# Substitutions in a minibinder against MutT

The target is the DNA mismatch repair protein MutT from Micromonosporaceae.

Target sequence: MQAAGILLVRPDGSVLLQLRDDHAPTDANRWGIPGGLVNPGETPEAAARRELLEETGLVINTELTLFWTGATADKRLTAHVYCAATDASQEEIVVGEGRAMEFVPADKVASIALADNARPVLLDFVSSERFKRLAPSAMI

Starting binder: EEEEEEEYTEEELREALREELRKLERKAKILKRLIKYASEQNPPDPFIVQMIFRTVPKIFEHGMKVIEILRRMQQ

Backbone model:
């Protein structure tokens, strides 16, 4: 199976994260990268855009760039993680039932409870040259 | 005689109605945003158009569920 996610970052370096449900079989109450399964006939990039829209109501007008691909920690999925900049504010998020979606400052990413499969990708991202280009006002 | 319709309490029906309204409002907000983006593009982005095609039927489904819940509340 394939999954796709998106590292969506504001100019100030805050990254959109999703709090996992209390009852999730893995990584309950941990922050992860927004995303989901790739549908039949769908590219991973299209899935990342679709999942973001379905989970937050946000539409990305800019080009998505692949940042990471590999097996998830549980080895069930091949994941494709894209990145993109956004000017969207926290108030523009149209939240679905039972899940928090928050822009988290980059300097807090290492200290919050991250999902095991998201942690290495997020830590690599916030220290990357790509992050610096997407988030020119970030305080690193 | 219609055992299916006797399975739901009035409070369960009211909660179901509130839930469908909430889902409808959420999707209406998303659809409005999608239409705004499409109207500002020339030509409209195929992804935006596809998402409109996915969203409109879901709004209709929520409306049909609201009608069914209201019908049961009139028992």
């Amino acid at each position: 199976m394939q999954a796709a996610g998106i590292l969506l970052v504001r100019p100030d370096g805050s990254v959109l994260l999703q709090l996992r449900d209390d009852h999730a079989p893995t990584d309950a109450n941990r922050w992860g990268i927004p995303g989901g399964l790739v549908n039949p006939g769908e590219t991973p990039e299209a899935a990342a855009r679709r999942e973001l829209l379905e989970e937050t109501g946000l539409v990305i007008n800019t080009e998505l760039t692949l940042f990471w691909t590999g097996a998830t920690a549980d080895k069930r999925l091949t994941a494709h993680v894209y990145c993109a900049a956004t000017d969207a504010s926290q108030e523009e998020i149209v939240v679905g039932e039972g899940r928090a979606m928050e822009f988290v400052p980059a300097d807090k990413v290492a200290s919050i409870a991250l999902a095991d499969n998201a942690r290495p990708v997020l830590l690599d991202f916030v220290s990357s040259e790509r992050f610096k280009r997407l988030a020119p006002s970030a305080m690193i | 005689e219609e055992e299916e319709e006797e399975e739901y309490t009035e409070e369960e029906l009211r909660e179901a109605l509130r839930e469908e309204l909430r889902k409808l409002e959420r999707k209406a907000k998303i659809l409005k945003r999608l239409i705004k983006y499409a109207s500002e593009q020339n030509p409209p982005d195929p992804f935006i158009v596809q998402m409109i095609f996915r969203t409109v039927p879901k709004i209709f489904e929520h409306g049909m569920k609201v009608i069914e819940i209201l019908r049961r509340m009139q028992q």

Nothing was tested at the bench: all structures and binding outcomes here are computed.

## 1. L34A

Problem. The starting binder is the first reference. Its L34, in helix 1, rests against target L53. Is L34A predicted to be an upgrade?

Solution. Yes, an upgrade, and it becomes the reference. Alanine only grazes L53, which binder Y37 now reaches, while binder F47 shifts from target R49 and R50 to N39 and E42. Binder R26 loses a hydrogen bond to target E54's backbone. The smaller side chain may let the binder settle more comfortably.

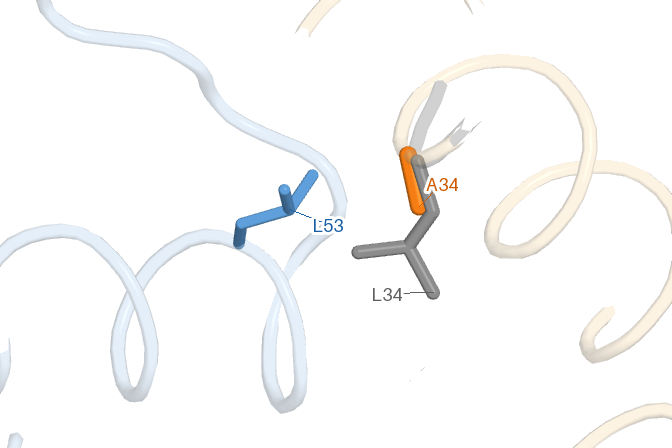
L34A by target L53, with the old binder overlaid on the new pose (old side chain gray, new orange, target residues blue). Dashes in these pictures mark polar contacts in a single prediction; some don't hold up in repeat predictions, and the text doesn't count them.

## 2. R22T

Problem. Binder R22, in helix 1, makes no lasting target contact in the reference. True or false: R22T weakens predicted binding.

Solution. False, it strengthens it, and the substitution is kept. Threonine makes no lasting contact either, though binder I30 now meets target E54. Any benefit seems indirect.

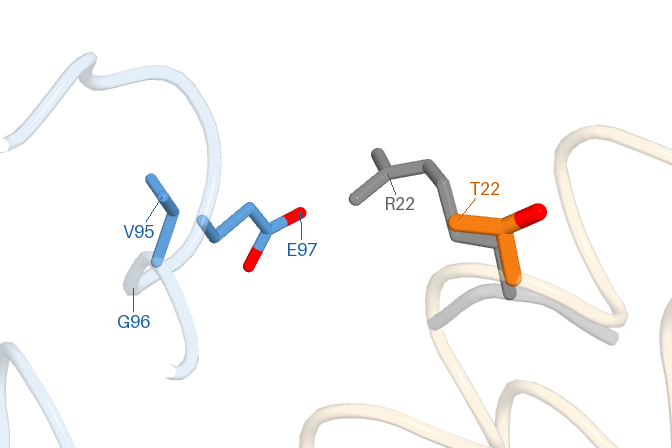
R22T near target V95, G96 and E97.

## 3. R33K

Problem. Binder R33, in helix 1, lies against target G57 and hydrogen-bonds to the backbones of G57 and E92. Would R33K lose grip in the model?

Solution. Yes, its predicted grip loosens greatly. Lysine holds G57 but loses E92, although binder A34 and I48 gain contact with target L53. Charge alone seems insufficient: arginine's longer, forked tip can probably bridge backbone oxygens that lysine cannot.

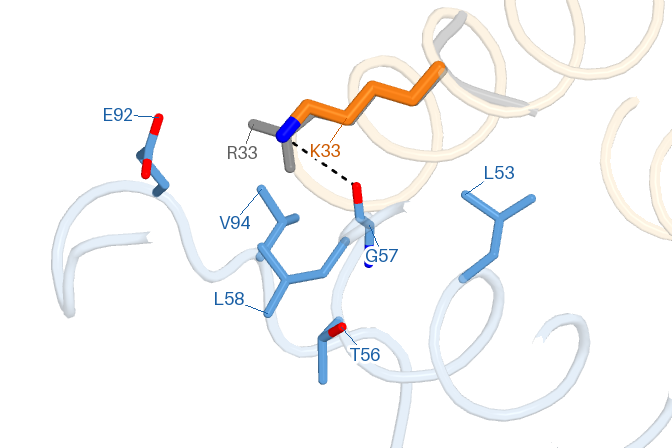
R33K with target G57, E92 and their neighbours.

## 4. K27Q

Problem. Binder K27, in helix 1, forms a salt bridge with target E97. Is K27Q a predicted improvement or regression?

Solution. A large regression. The model cannot place this mutant reliably. Glutamine is neutral, so the lost attraction to E97 is the likely cause.

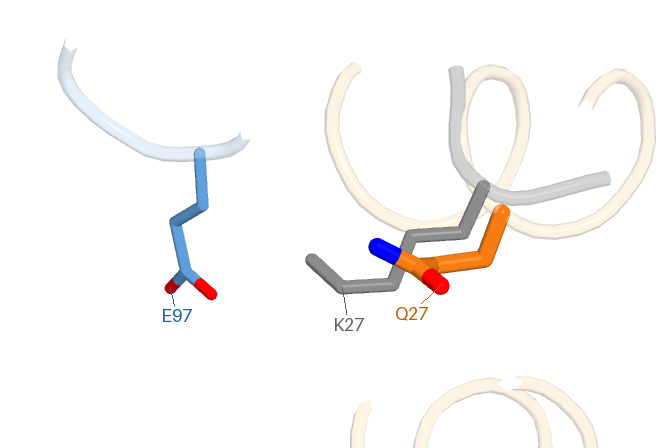
K27Q by target E97, overlaid on the earlier design's pose.

## 5. R26Y

Problem. Binder R26, in helix 1, leans on target V94. Pick the word for R26Y's predicted binding: stronger or weaker?

Solution. Weaker, by far, with no trustworthy pose. A rigid ring may fit poorly beside this target loop, where a flexible chain can bend.

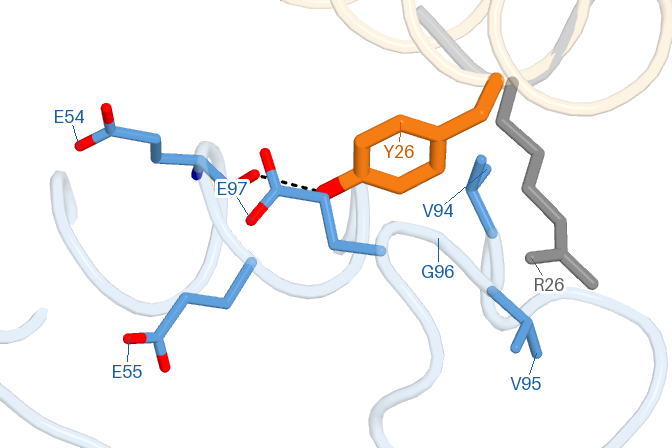
R26Y near target E54, E55 and the V94–E97 loop.

## 6. M51A

Problem. Binder M51, in helix 2, touches target L53 and E54. Is M51A predicted to bind better, worse or the same?

Solution. Better, so it becomes the reference. Alanine still touches L53. Binder F47 returns to target R49 and R50, and K27 gains a hydrogen bond to target G96's backbone, while a few contacts lapse, including Y37's with L53. Less bulk probably lets helix 2 seat more snugly.

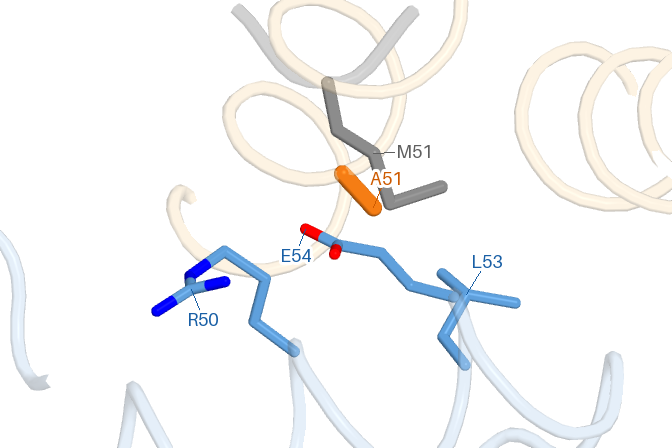
M51A beside target R50, L53 and E54.

## 7. Q50R

Problem. Binder Q50, in helix 2, lies against the target's R50. Is Q50R a predicted upgrade?

Solution. No, a steep downgrade, and no dependable pose emerges. Repulsion between the arginines could contribute, at least in this version of the binder.

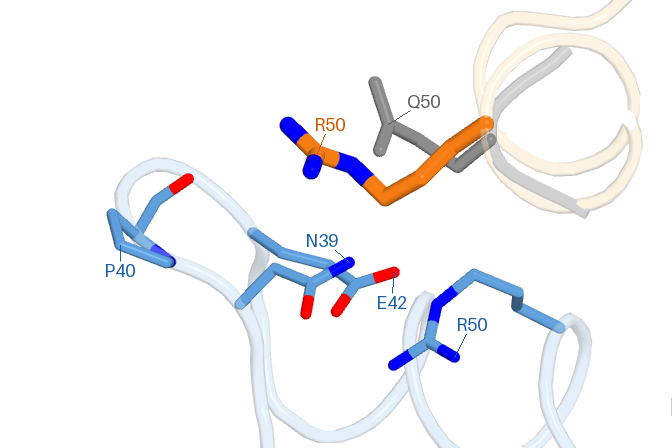
Q50R near target N39, E42 and R50, overlaid on the earlier design's pose.

## 8. Y37R

Problem. Binder Y37, in helix 1, covers target V59. True or false: Y37R weakens predicted binding.

Solution. True, and severely. The mutant's placement is uncertain. A charged, flexible chain is probably a poor replacement for a broad ring over nonpolar valine.

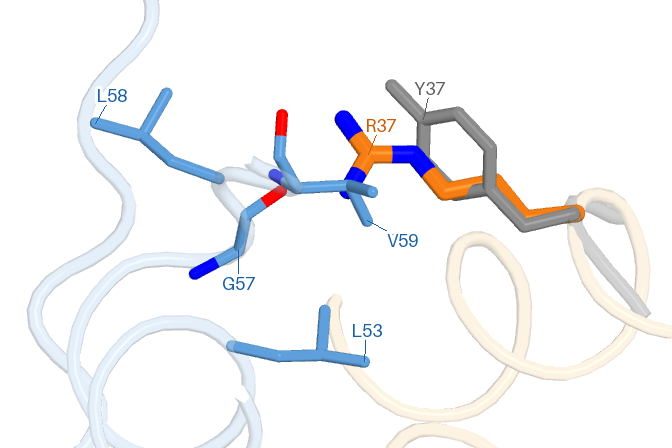
Y37R near target L53 and V59, overlaid on the earlier design's pose.

## 9. E7G/R33K/Y37L/Q50R

Problem. Binder E7 sits in a loop without lasting target contact. R33 bonds to target G57 and E92, Y37 covers target V59, and Q50 meets target R50. Would E7G/R33K/Y37L/Q50R lose grip in the model?

Solution. Yes, its predicted grip loosens sharply, leaving no reliable pose. R33K and Q50R each fare badly alone, so this says little about E7G or Y37L.

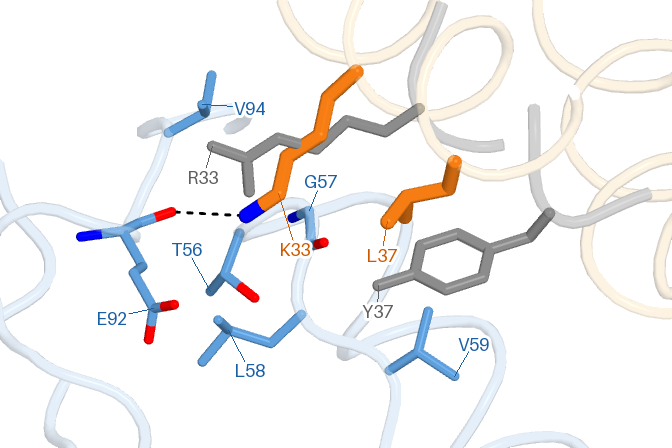
R33K and Y37L near target G57, V59 and E92.

## 10. A28V

Problem. Binder A28, in helix 1, does not engage the target. Is A28V a predicted improvement or regression?

Solution. Neither; it performs on par, and the reference stands. Valine also stays clear of the target, which likely explains the tolerance, though binder R26 regains target V94.

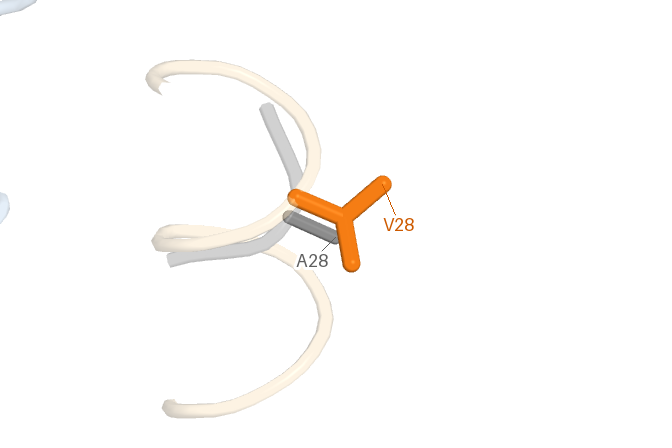
A28V, with no target residue close enough to draw.

## 11. E15D

Problem. Binder E15, in helix 1, has no regular partner on the target. Is E15D's predicted binding stronger or weaker?

Solution. Neither; about equal, and it is not kept. Aspartate preserves the charge and also finds no partner, so little change is expected.

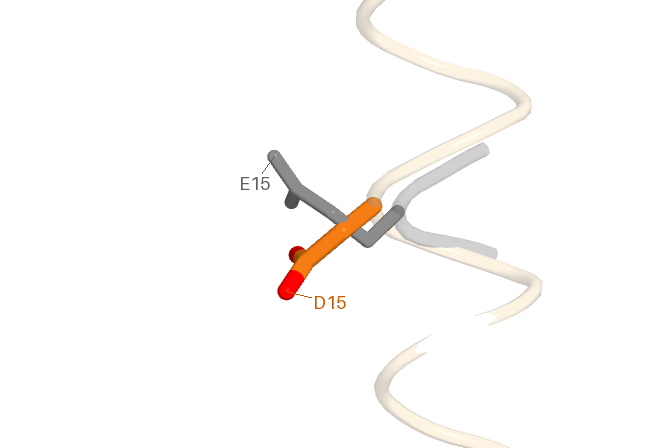
E15D, with no target residue within drawing range.

## 12. I30V

Problem. Binder I30, in helix 1, nestles among target E54, T56 and V94. Is I30V predicted to bind better, worse or the same?

Solution. Much worse, and the model finds no convincing arrangement. Valine is just one carbon smaller, which suggests that this spot needs isoleucine's full reach.

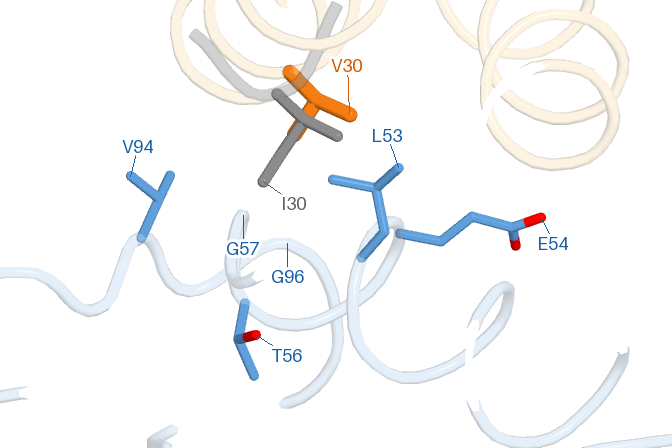
I30V among target E54, T56 and V94, overlaid on the earlier design's pose.

## 13. R26L/K29A/R33S/A51E

Problem. Binder R26 touches target V95, K29 touches V94, R33 bonds to G57 and E92, and A51 meets L53. Is R26L/K29A/R33S/A51E a predicted upgrade?

Solution. No, a major downgrade, without a credible pose. Serine probably cannot span R33's hydrogen bonds, and glutamate would bring negative charge near target L53 and E54, but the blame cannot be apportioned.

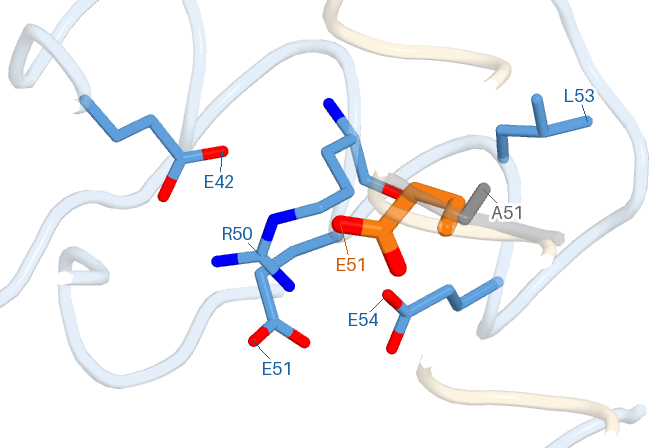
A51E near target R50, L53 and E54, overlaid on the earlier design's pose.

## 14. F47W

Problem. Binder F47, in helix 2, rests on target R49, R50 and V59. True or false: F47W weakens predicted binding.

Solution. False; it barely shifts, and the reference stays. Tryptophan additionally reaches target A46 and L53, and binder R26, I30 and Y37 gain contacts. However, binder I48 and A51 leave L53, and K58 loses its salt bridge with target E54. Gains and losses apparently cancel.

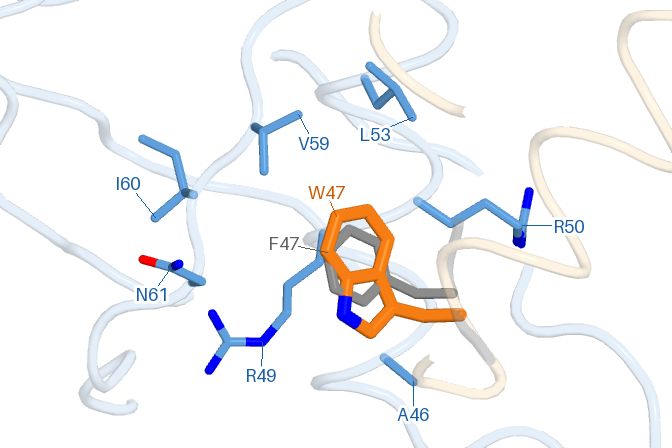
F47W against target A46, R49, R50, L53 and V59.

## 15. R26Q

Problem. In the reference, binder R26 lies along target V95. Would R26Q lose grip in the model?

Solution. No, its predicted grip stays about the same, and it is not adopted. Glutamine touches both target V94 and V95. Taken with R26Y, this suggests that a slim, flexible shape matters more here than charge.

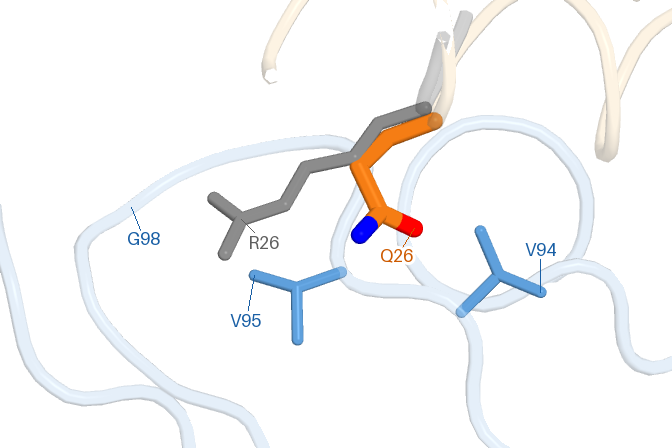
R26Q beside target V94 and V95.

## 16. A51Q

Problem. Binder A51, in helix 2, sits against target L53. Is A51Q a predicted improvement or regression?

Solution. A severe regression, with no dependable placement. Methionine is accommodated here, though less well than alanine, so glutamine probably suffers from bringing polarity as well as bulk against leucine.

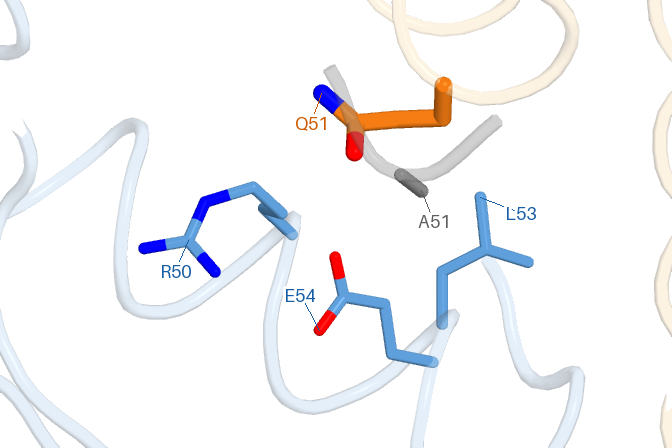
A51Q beside target R50, L53 and E54.

## 17. E20H/K29I/E40A/Q50R

Problem. In binder helix 1, E20 and E40 lack lasting target contacts, and K29 touches target V94. In helix 2, Q50 meets target R50. Is the predicted binding of E20H/K29I/E40A/Q50R stronger or weaker?

Solution. Stronger, and all four substitutions are kept. Binder H20 and A40 make no lasting contact, while I29 offers target V94 a nonpolar partner. Binder R50 hydrogen-bonds to target G41's backbone and lies against E42 and R50. Binder R26 adds target V94, and I30 adds L53 and G57.

Since Q50R alone fares badly, its effect appears to depend on its companions, perhaps through a pose that lets it reach G41. No single substitution can be credited.

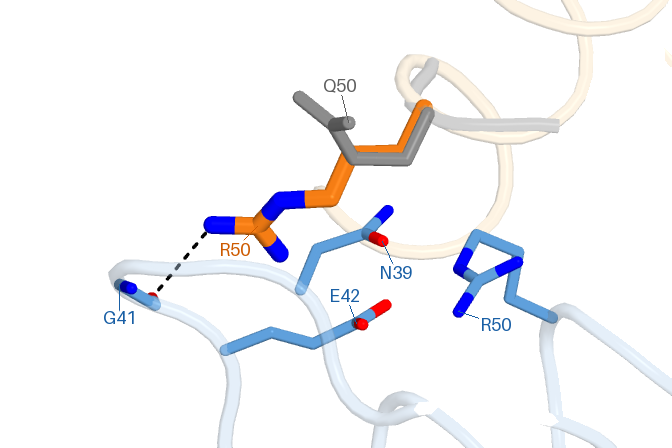
Q50R with target N39, G41, E42 and R50.

## What this target wants

The best design carries E20H/R22T/K29I/L34A/E40A/Q50R/M51A. It is predicted to bind far better than the starting binder, with a confidently modelled interface.

Final sequence: EEEEEEEYTEEELREALREHLTKLERKAIILKRAIKYASAQNPPDPFIVRAIFRTVPKIFEHGMKVIEILRRMQQ

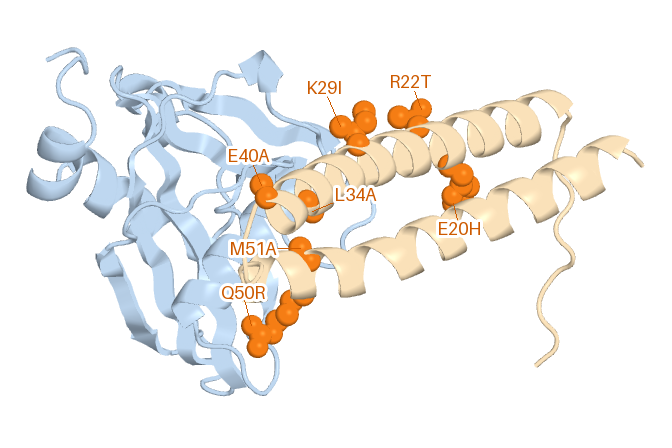
The final complex, with the target pale blue, the binder pale orange and side chains that differ from the start as orange spheres.

On binder helix 1, the predictions favor a positive charge at 27 for target E97, and arginine at 33 for the backbones of target G57 and E92. They favor isoleucine at 30, among target L53, E54, G57 and V94, and tyrosine at 37 over target V59. Position 26 accepts flexible arginine or glutamine beside target V94 and V95, with I29 also meeting V94.

Around target L53, the predictions favor small, nonpolar alanines at binder 34 and 51, alongside I48. Either phenylalanine or tryptophan suits binder 47, against target R49, R50 and V59. Binder R54 forms modelled salt bridges with target E51 and E54, and K58 with E97, though neither position is varied here.

The substitutions to avoid, by these predictions, are those that neutralize K27, shorten I30, swap R33 for lysine, or place tyrosine at 26, arginine at 37 or glutamine at 51. Arginine at binder 50 is favored only together with E20H/K29I/E40A, so it should not be transferred on its own.